# Varying a minibinder against a helix-turn-helix protein

The surface covered by the binder was a largely helical stretch of hydrophobic side chains interspersed with charged ones. It belonged to a helix-turn-helix domain-containing protein from Actinomycetes, and the binder was a three-helix minibinder of 64 residues.

Target sequence: LAVAARPADVLGVLSARFAAVRDCSRVLAALGVESAAVDADEYAPYTSMFAGEPAGAQQFIDRLIGPVLRWDADRGTELLSTLRQFVDCNASPVRTARSMDVHTNTVLQRIDRVTSLLGDSWRDPEPFFRLSVAVRLEGLRRRFQPDR

Starting binder: PTPNEIFSEGLEEFAEALEAGDVRALARLLRRSRRRMKEAGVNVSGEDLAFLFLEMYDAEKALQ

Co-folded model of the target and the binder:
Amino acid sequence: LAVAARPADVLGVLSARFAAVRDCSRVLAALGVESAAVDADEYAPYTSMFAGEPAGAQQFIDRLIGPVLRWDADRGTELLSTLRQFVDCNASPVRTARSMDVHTNTVLQRIDRVTSLLGDSWRDPEPFFRLSVAVRLEGLRRRFQPDR
Amino acid sequence: PTPNEIFSEGLEEFAEALEAGDVRALARLLRRSRRRMKEAGVNVSGEDLAFLFLEMYDAEKALQ
């Protein structure tokens, strides 16, 4: 019987996502976590942890763009849709405005609002990449009404 | 390429390797994507990339 390490949050999420297709050990090796051993064959505390942990994607989205989502909901604005176009246009206000058929100053004002909500560093390379993924992920999840 | 382009290209390869059950291809992809991200100015861990790829893959599969 292999000794199973207690899964970390990342290990637990990945084990649940890959269990039907791959051995958990193979998944951990793909992530460079080669020293961890995961044994899910005899009892399934991992299964209950994975099933009861709905928060991964939603928590990520809320951390990065939650204030933007709340502002849009409260004010009936389109900051999120502007952000999505901004990402798709490689952070060009002019191209964003063209794609949305609005004046460039409108995009700049919305970007200023996002800055006031998220702070001054959201356009730095690493935060912006993570935000870009969060924005795309939120858009996909809205199409399916992720009530759960 | 931009970080977003690197991510989008990697996601396609991630989906193929995952559906093929090709663990070695997944490992190679994560290492290569991390290297390309770093060259494009973004430092992310392999665990971060795997999380982001997996969540996006799941969301796109829900579109089926």
């Amino acid at each position: 019987l292999a000794v199973a390490a207690r899964p970390a949050d990342v290990l637990g999420v990945l084990s649940a996502r890959f269990a039907a297709v791959r051995d958990c050990s193979r998944v951990l090796a793909a992530l460079g976590v080669e020293s961890a051993a995961v044994d899910a064959d005899e009892y399934a505390p991992y299964t209950s942890m994975f099933a009861g942990e709905p928060a991964g994607a939603q928590q990520f989205i809320d951390r990065l763009i939650g204030p933007v989502l709340r502002w849009d909901a409260d004010r009936g604005t389109e900051l999120l849709s502007t952000l999505r176009q901004f990402v798709d246009c490689n952070a060009s206000p002019v191209r964003t405005a063209r794609s949305m058929d609005v004046h460039t100053n409108t995009v700049l004002q919305r970007i200023d609002r996002v800055t006031s909500l998220l702070g001054d560093s959201w356009r730095d390379p690493e935060p912006f990449f993570r935000l870009s993924v969060a924005v795309r992920l939120e858009g996909l999840r809205r199409r399916f009404q992720p009530d759960r | 390429p931009t970080p977003n382009e690197i991510f989008s290209e990697g996601l396609e390869e991630f989906a193929e390797a995952l559906e093929a059950g090709d663990v070695r291809a997944l490992a190679r992809l994560l290492r290569r994507s991390r290297r390309r991200m770093k060259e494009a100015g973004v430092n992310v861990s392999g665990e971060d990339l795997a999380f982001l790829f997996l969540e996006m893959y799941d969301a796109e599969k829900a579109l089926q």

At the start, binder P3, F7, M37, V42, V44 and L52 gathered around target F129. Binder helix 3 ran past target F60, L137, L140 and F144, and binder S8 and D48 paired with target R136 and R130, respectively.

All structures and binding outcomes here were computed, not measured. Each mutant was built on the running best, initially the starting design, and compared with it.

## Mutant 1

The binder with N4A, V23R and L63S was a far weaker predicted hit than the running best. Binder N4 had grazed target F129, V23 had rested on target R26 and A30, and L63 had covered target L140, R143 and F144. The mutant could not be placed reliably. Repulsion between the new arginine and target R26 was one possible cause.

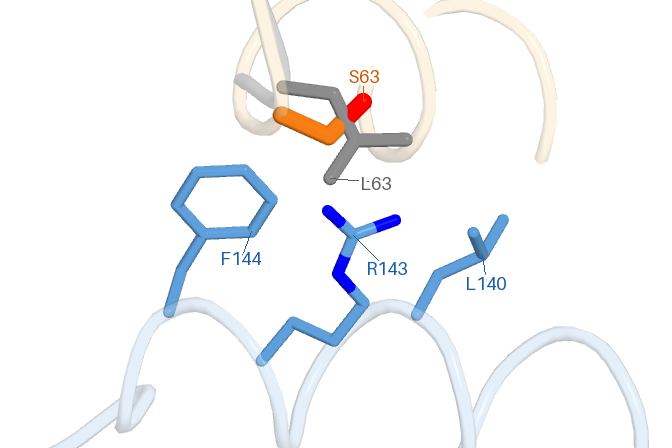
L63S overlaid on the earlier pose near target L140, R143 and F144, with the old side chain gray, the new one orange and target residues blue. Only one of the repeated predictions is pictured each time, with dashes for its possible hydrogen bonds; the discussion ignores those that don't recur across predictions.

## Mutant 2

Next came V23L, V42M and E55Q, which worsened predicted binding. In a shifted pose, binder L23 on helix 2 met target F18 and L31 instead of R26 and A30. Binder M42 and Q55 kept their predecessors' contacts, and Q55 added a hydrogen bond to the backbone of target A57. Binder M56 gained packing, but P3 left target F129, a loss that may have outweighed the gains.

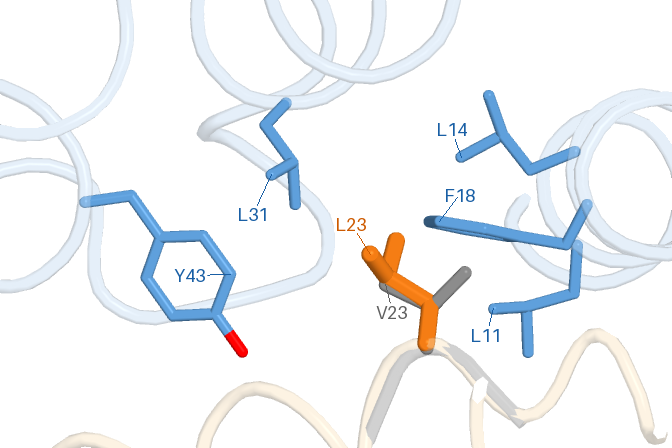
V23L near target F18 and L31, with the old binder overlaid on the new pose.

## Mutant 3

The L54S and L63S changes spared predicted affinity. Both put small polar side chains on helix 3: binder position 54 lost its packing against target F18, and position 63 now only brushed target L140 and F144. Neither leucine seemed essential, which pointed toward N4A or V23R as the trouble in mutant 1. The serines were not kept.

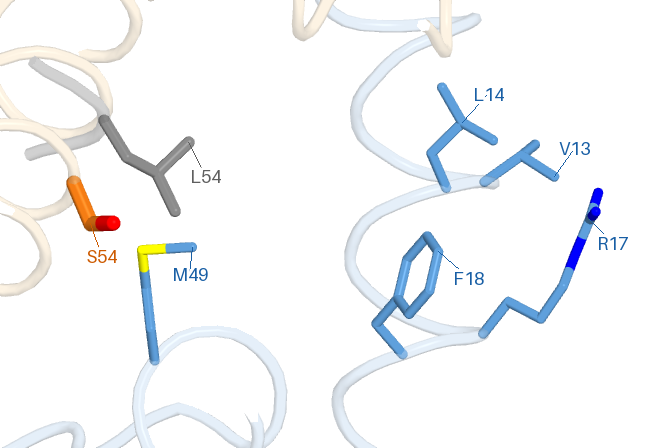
L54S near target L14, R17 and F18.

## Mutant 4

For N43R and L54E, the computed consequence was that binding held. Binder loop position 43 remained marginal to target E126 and R130. Binder E54 exchanged packing on target F18 for a salt bridge to target R22, which binder D58 also reached, while binder V44 left target F129. Gains and losses apparently balanced, and the running best stayed.

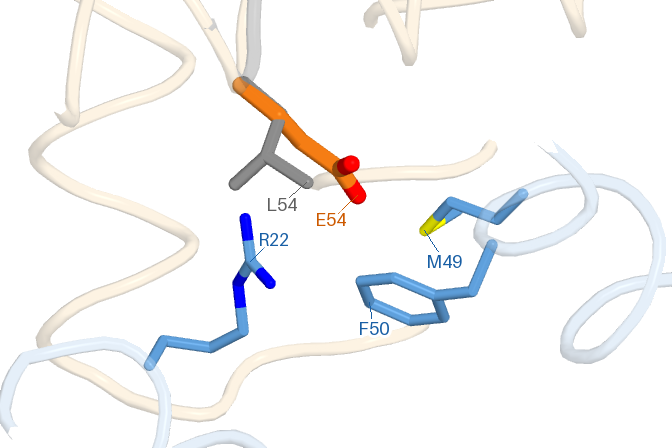
L54E near target R22, M49 and F50, with the old binder overlaid on the new pose.

## Mutant 5

The binder with N4E, L18Y and F51K was a far weaker hit in the prediction, and no dependable pose emerged. On helix 1, binder N4 and L18 had made only glancing contacts, whereas F51 on helix 3 had lain against target G56 and F60. Putting a charge into that aromatic contact was a plausible cause, though it was not tested alone.

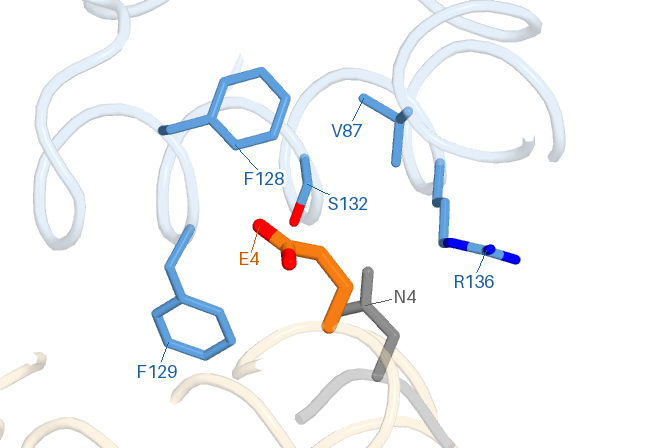
N4E near target V87, F129 and S132.

## Mutant 6

Next were E19R and A59R, which greatly worsened modelled binding. Binder E19 had skimmed target R22, and A59 had sat against target L140. The mutant's placement was uncertain, but either arginine could have hurt, one by approaching a like charge and the other by crowding a hydrophobic contact.

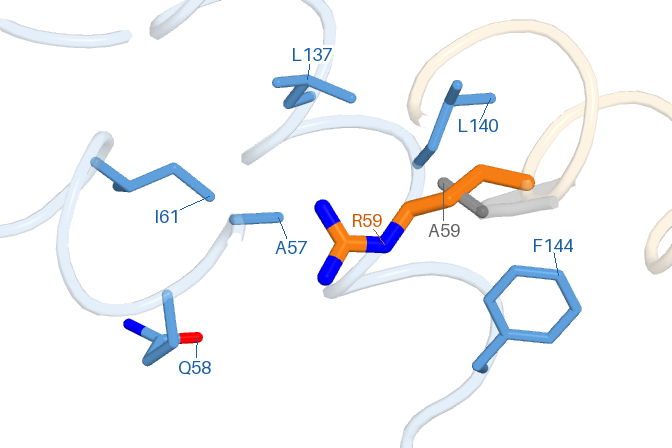
A59R near target L137, L140 and F144.

## Mutant 7

The F7R and L54Y changes severely compromised predicted affinity, leaving no trustworthy complex. Binder F7 had pressed against target F129 and V133, and L54 against target F18. Since position 54 had accepted serine and glutamate, suspicion fell mainly on a charge entering the hydrophobic cluster at position 7, although tyrosine's bulk could also have mattered.

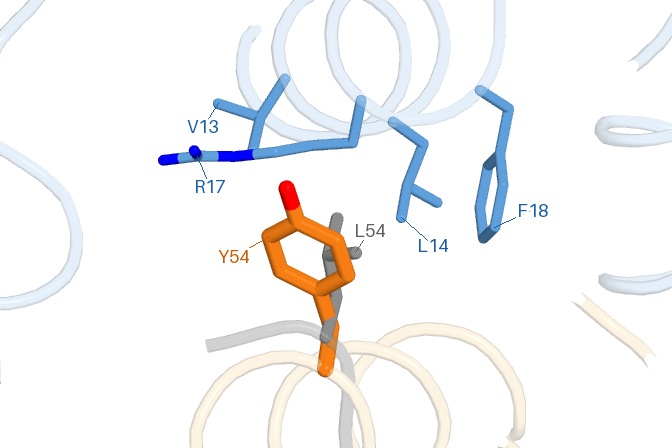
L54Y overlaid on the earlier pose near target L14, R17 and F18.

## Mutant 8

With L18A and D48E, predicted binding improved greatly. Binder position 18 gave up a faint contact with target V21. On helix 3, E48 kept the salt bridge to target R130 and now packed against it too. In the shifted pose, binder N43 formed backbone hydrogen bonds with target E126 and R130, plus a side-chain bond to E126. Glutamate's extra methylene may have let the neighboring loop settle. Both changes were carried forward into the new running best.

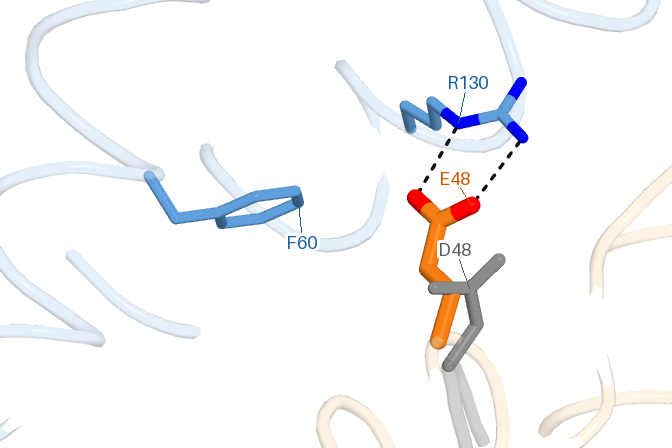
D48E near target F60 and R130.

## Mutant 9

The binder with A18Y, F51I and A62E was a far weaker predicted hit than the running best. Binder Y18 gained packing on target V21, but position 51 left target M49, G56 and F60 for F50. Binder E62 scarcely reached target F144, where alanine had packed, and E48 lost its packing on target R130. Branched isoleucine may have been a poor substitute for a flat ring, and glutamate a poor neighbor for one.

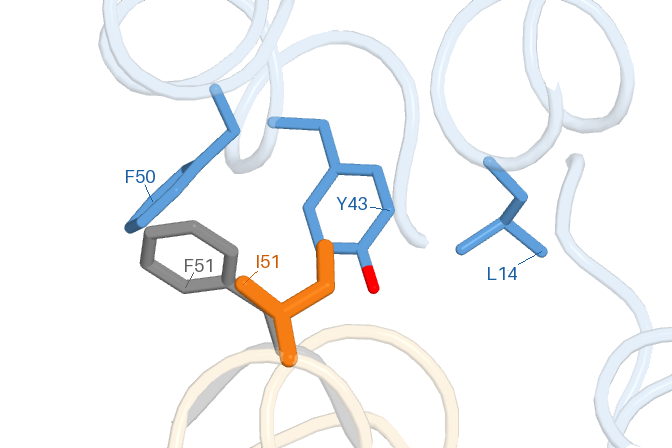
F51I near target L14, Y43 and F50, with the old binder overlaid on the new pose.

## Mutant 10

Then came N4K, E19W and A62F, which sharply worsened computed binding and left the pose unresolved. Binder N4 had hydrogen-bonded to target S132, E19 had lacked a stable partner, and A62 had rested on target F144. Losing the hydrogen bond or overfilling the alanine's space could each have contributed.

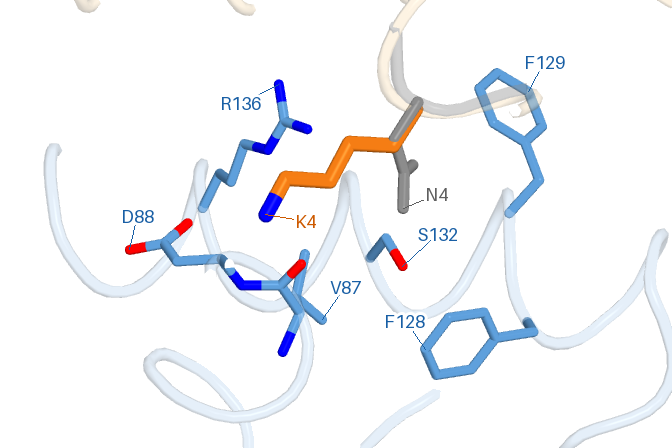
N4K overlaid on the earlier pose near target F129, S132 and R136.

## Mutant 11

The N43E, D58N and E60L changes left predicted affinity about the same and were not kept. Binder E43 retained the backbone hydrogen bonds with target E126 and R130 but lost the side-chain bond. Binder position 58 still had no lasting contact, while L60 packed on target L140, which glutamate had only grazed. The loop's hold seemed to depend more on backbone than on side chain.

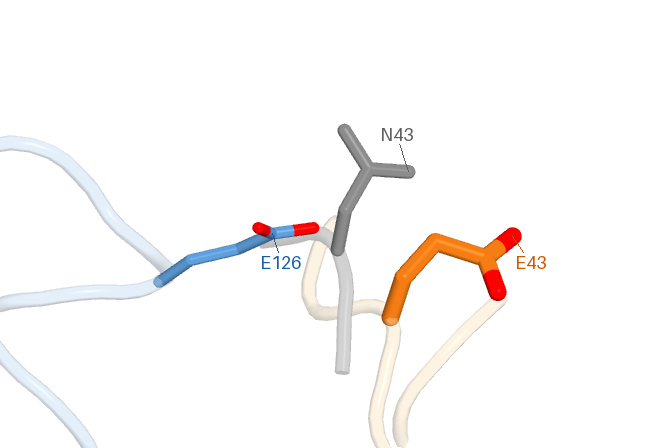
N43E beside target E126.

## Mutant 12

For A18L and R34E, the prediction was that binding held. Binder L18 now brushed target F18, position 34 on helix 2 stayed out of the interface, and N43 lost its side-chain bond to target E126. Restoring leucine at no evident cost suggested that D48E had driven the gain in mutant 8, although R34E kept this from being a clean test. The running best was unchanged.

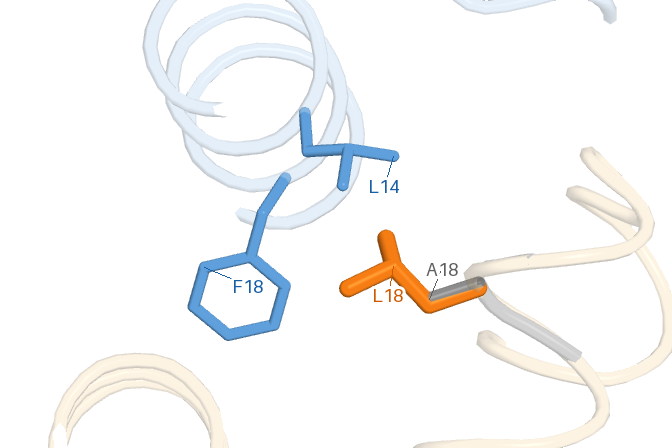
A18L near target L14 and F18, with the old binder overlaid on the new pose.

## Mutant 13

The binder with G41L and A62E was a far weaker modelled hit, with no credible placement. Binder G41 had lain at the fringe of target P125 and E126, and A62 against target F144. Glycine allows loop conformations that leucine resists, so the loop may have been strained. A62E had also appeared in mutant 9, which raised suspicion without isolating it.

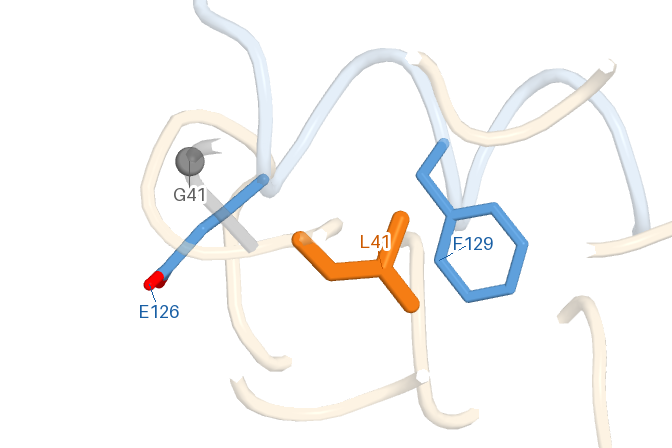
G41L overlaid on the earlier pose near target E126 and F129.

## Mutant 14

Next came N43K and E55D, which worsened predicted binding. Binder K43 kept the backbone hydrogen bonds but not the side-chain bond to target E126, and D55 still met target A57 and L137. Elsewhere, binder F51 lost target F60 and M56 lost target V133. The shorter acid may have drawn helix 3 out of register, though the lysine could not be excluded.

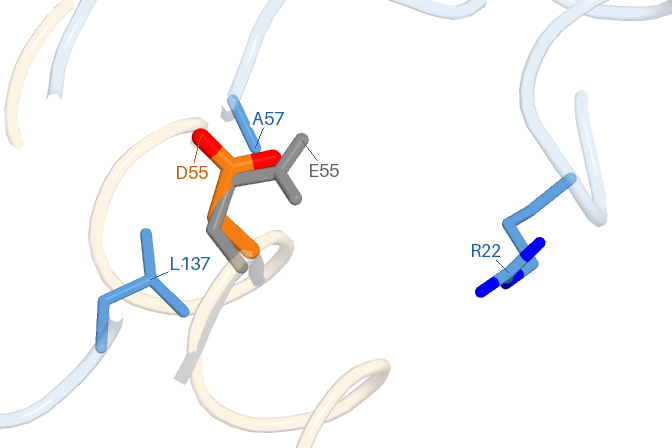
E55D near target R22, A57 and L137.

## Mutant 15

The F51L and L63P changes badly compromised computed affinity. Binder L51 lay on target M49 and F50, having left G56 and F60, and position 63 traded packing on target R143 for a light touch on F144. Binder E48 and E55 lost packing on target R130 and A57, respectively. As with isoleucine, an aliphatic side chain seemed unable to replace the ring, and proline may also have frayed the helix end.

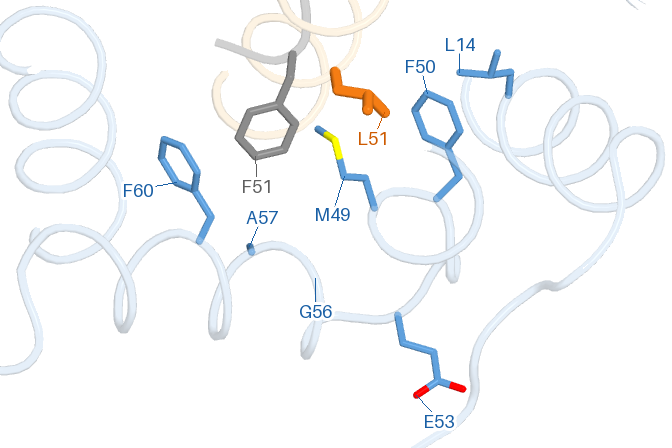
F51L near target M49, F50, G56 and F60.

## Mutant 16

With S8D, A18L and D58R, predicted binding improved. On helix 1, binder D8 turned a hydrogen bond with target R136 into a salt bridge. Binder L18, like the alanine, had no persistent contact, and R58 came just within reach of target G52. The new charge pair was the likeliest explanation, but no mutant separated it from the others. All three changes were carried forward.

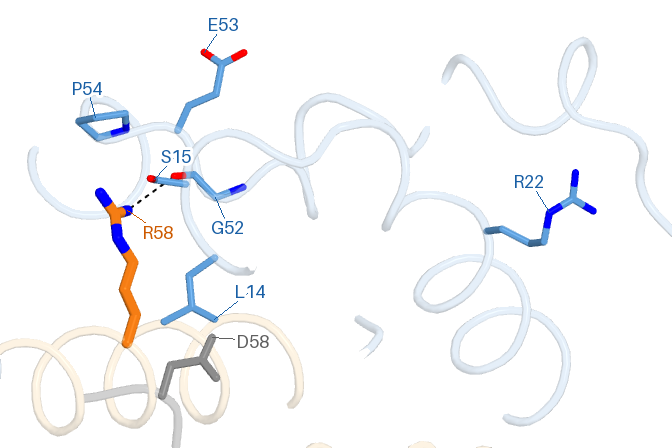
D58R near target R22, G52 and E53.

## Mutant 17

The binder with L18F and G46K was a predicted hit comparable to the running best. Binder F18 made a faint new contact with target R26, and K46 skimmed target L31 as glycine had. Binder N43 lost its backbone bond with target E126. Both changed positions seemed peripheral enough to accept larger side chains, and neither change was kept.

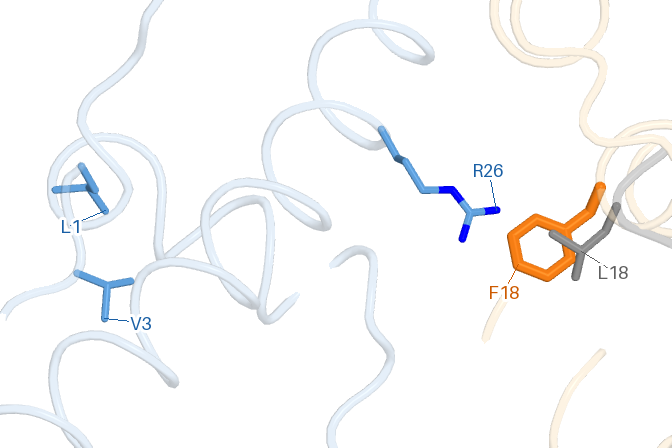
L18F near target L1, V3 and R26.

## The overall best

The best design was mutant 16: PTPNEIFDEGLEEFAEALEAGDVRALARLLRRSRRRMKEAGVNVSGEELAFLFLEMYRAEKALQ

It differed from the start by S8D, D48E and D58R, since position 18 had returned to leucine. Its predicted binding was far better than the starting design's, and its interface was modelled with confidence.

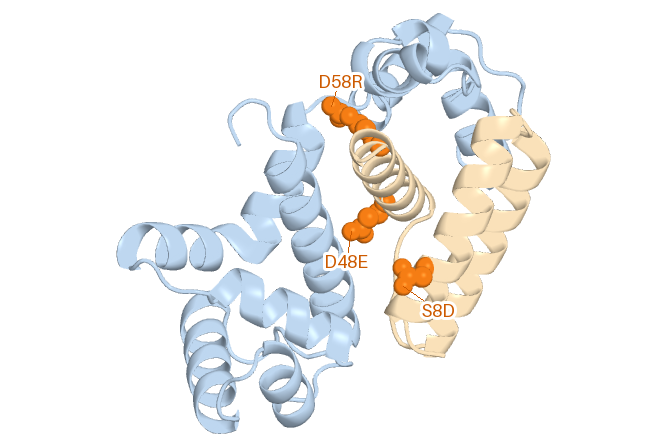
The final complex, with the target pale blue, the binder pale orange and side chains that differ from the start as orange spheres.

## What this target wants from a binder

The predictions favored a hydrophobic center flanked by acids facing the target's arginines. Binder P3, F7, M37, V42 and L52 enclosed target F129, while F51 and L52 covered target F60. Further along helix 3, binder E55 lay on target A57 and L137, M56 spanned target V133 to L140, and A59 sat against target L140. The preferred acids were glutamate at binder position 48 for target R130 and, less certainly, aspartate at position 8 for target R136. Binder N4 and N43 added hydrogen bonds, the latter largely through the backbone.

The predictions also favored keeping phenylalanine at binder positions 7 and 51, alanine at 59 and 62, glycine at 41 and glutamate at 55. Mutants with a charge at 7, 23, 51, 59 or 62, or an aliphatic residue at 51, fared far worse, although each carried other changes, so these cautions remained inferences. Binder positions 18, 43 and 54 accepted several side chains with little predicted cost and looked like the safest places to vary.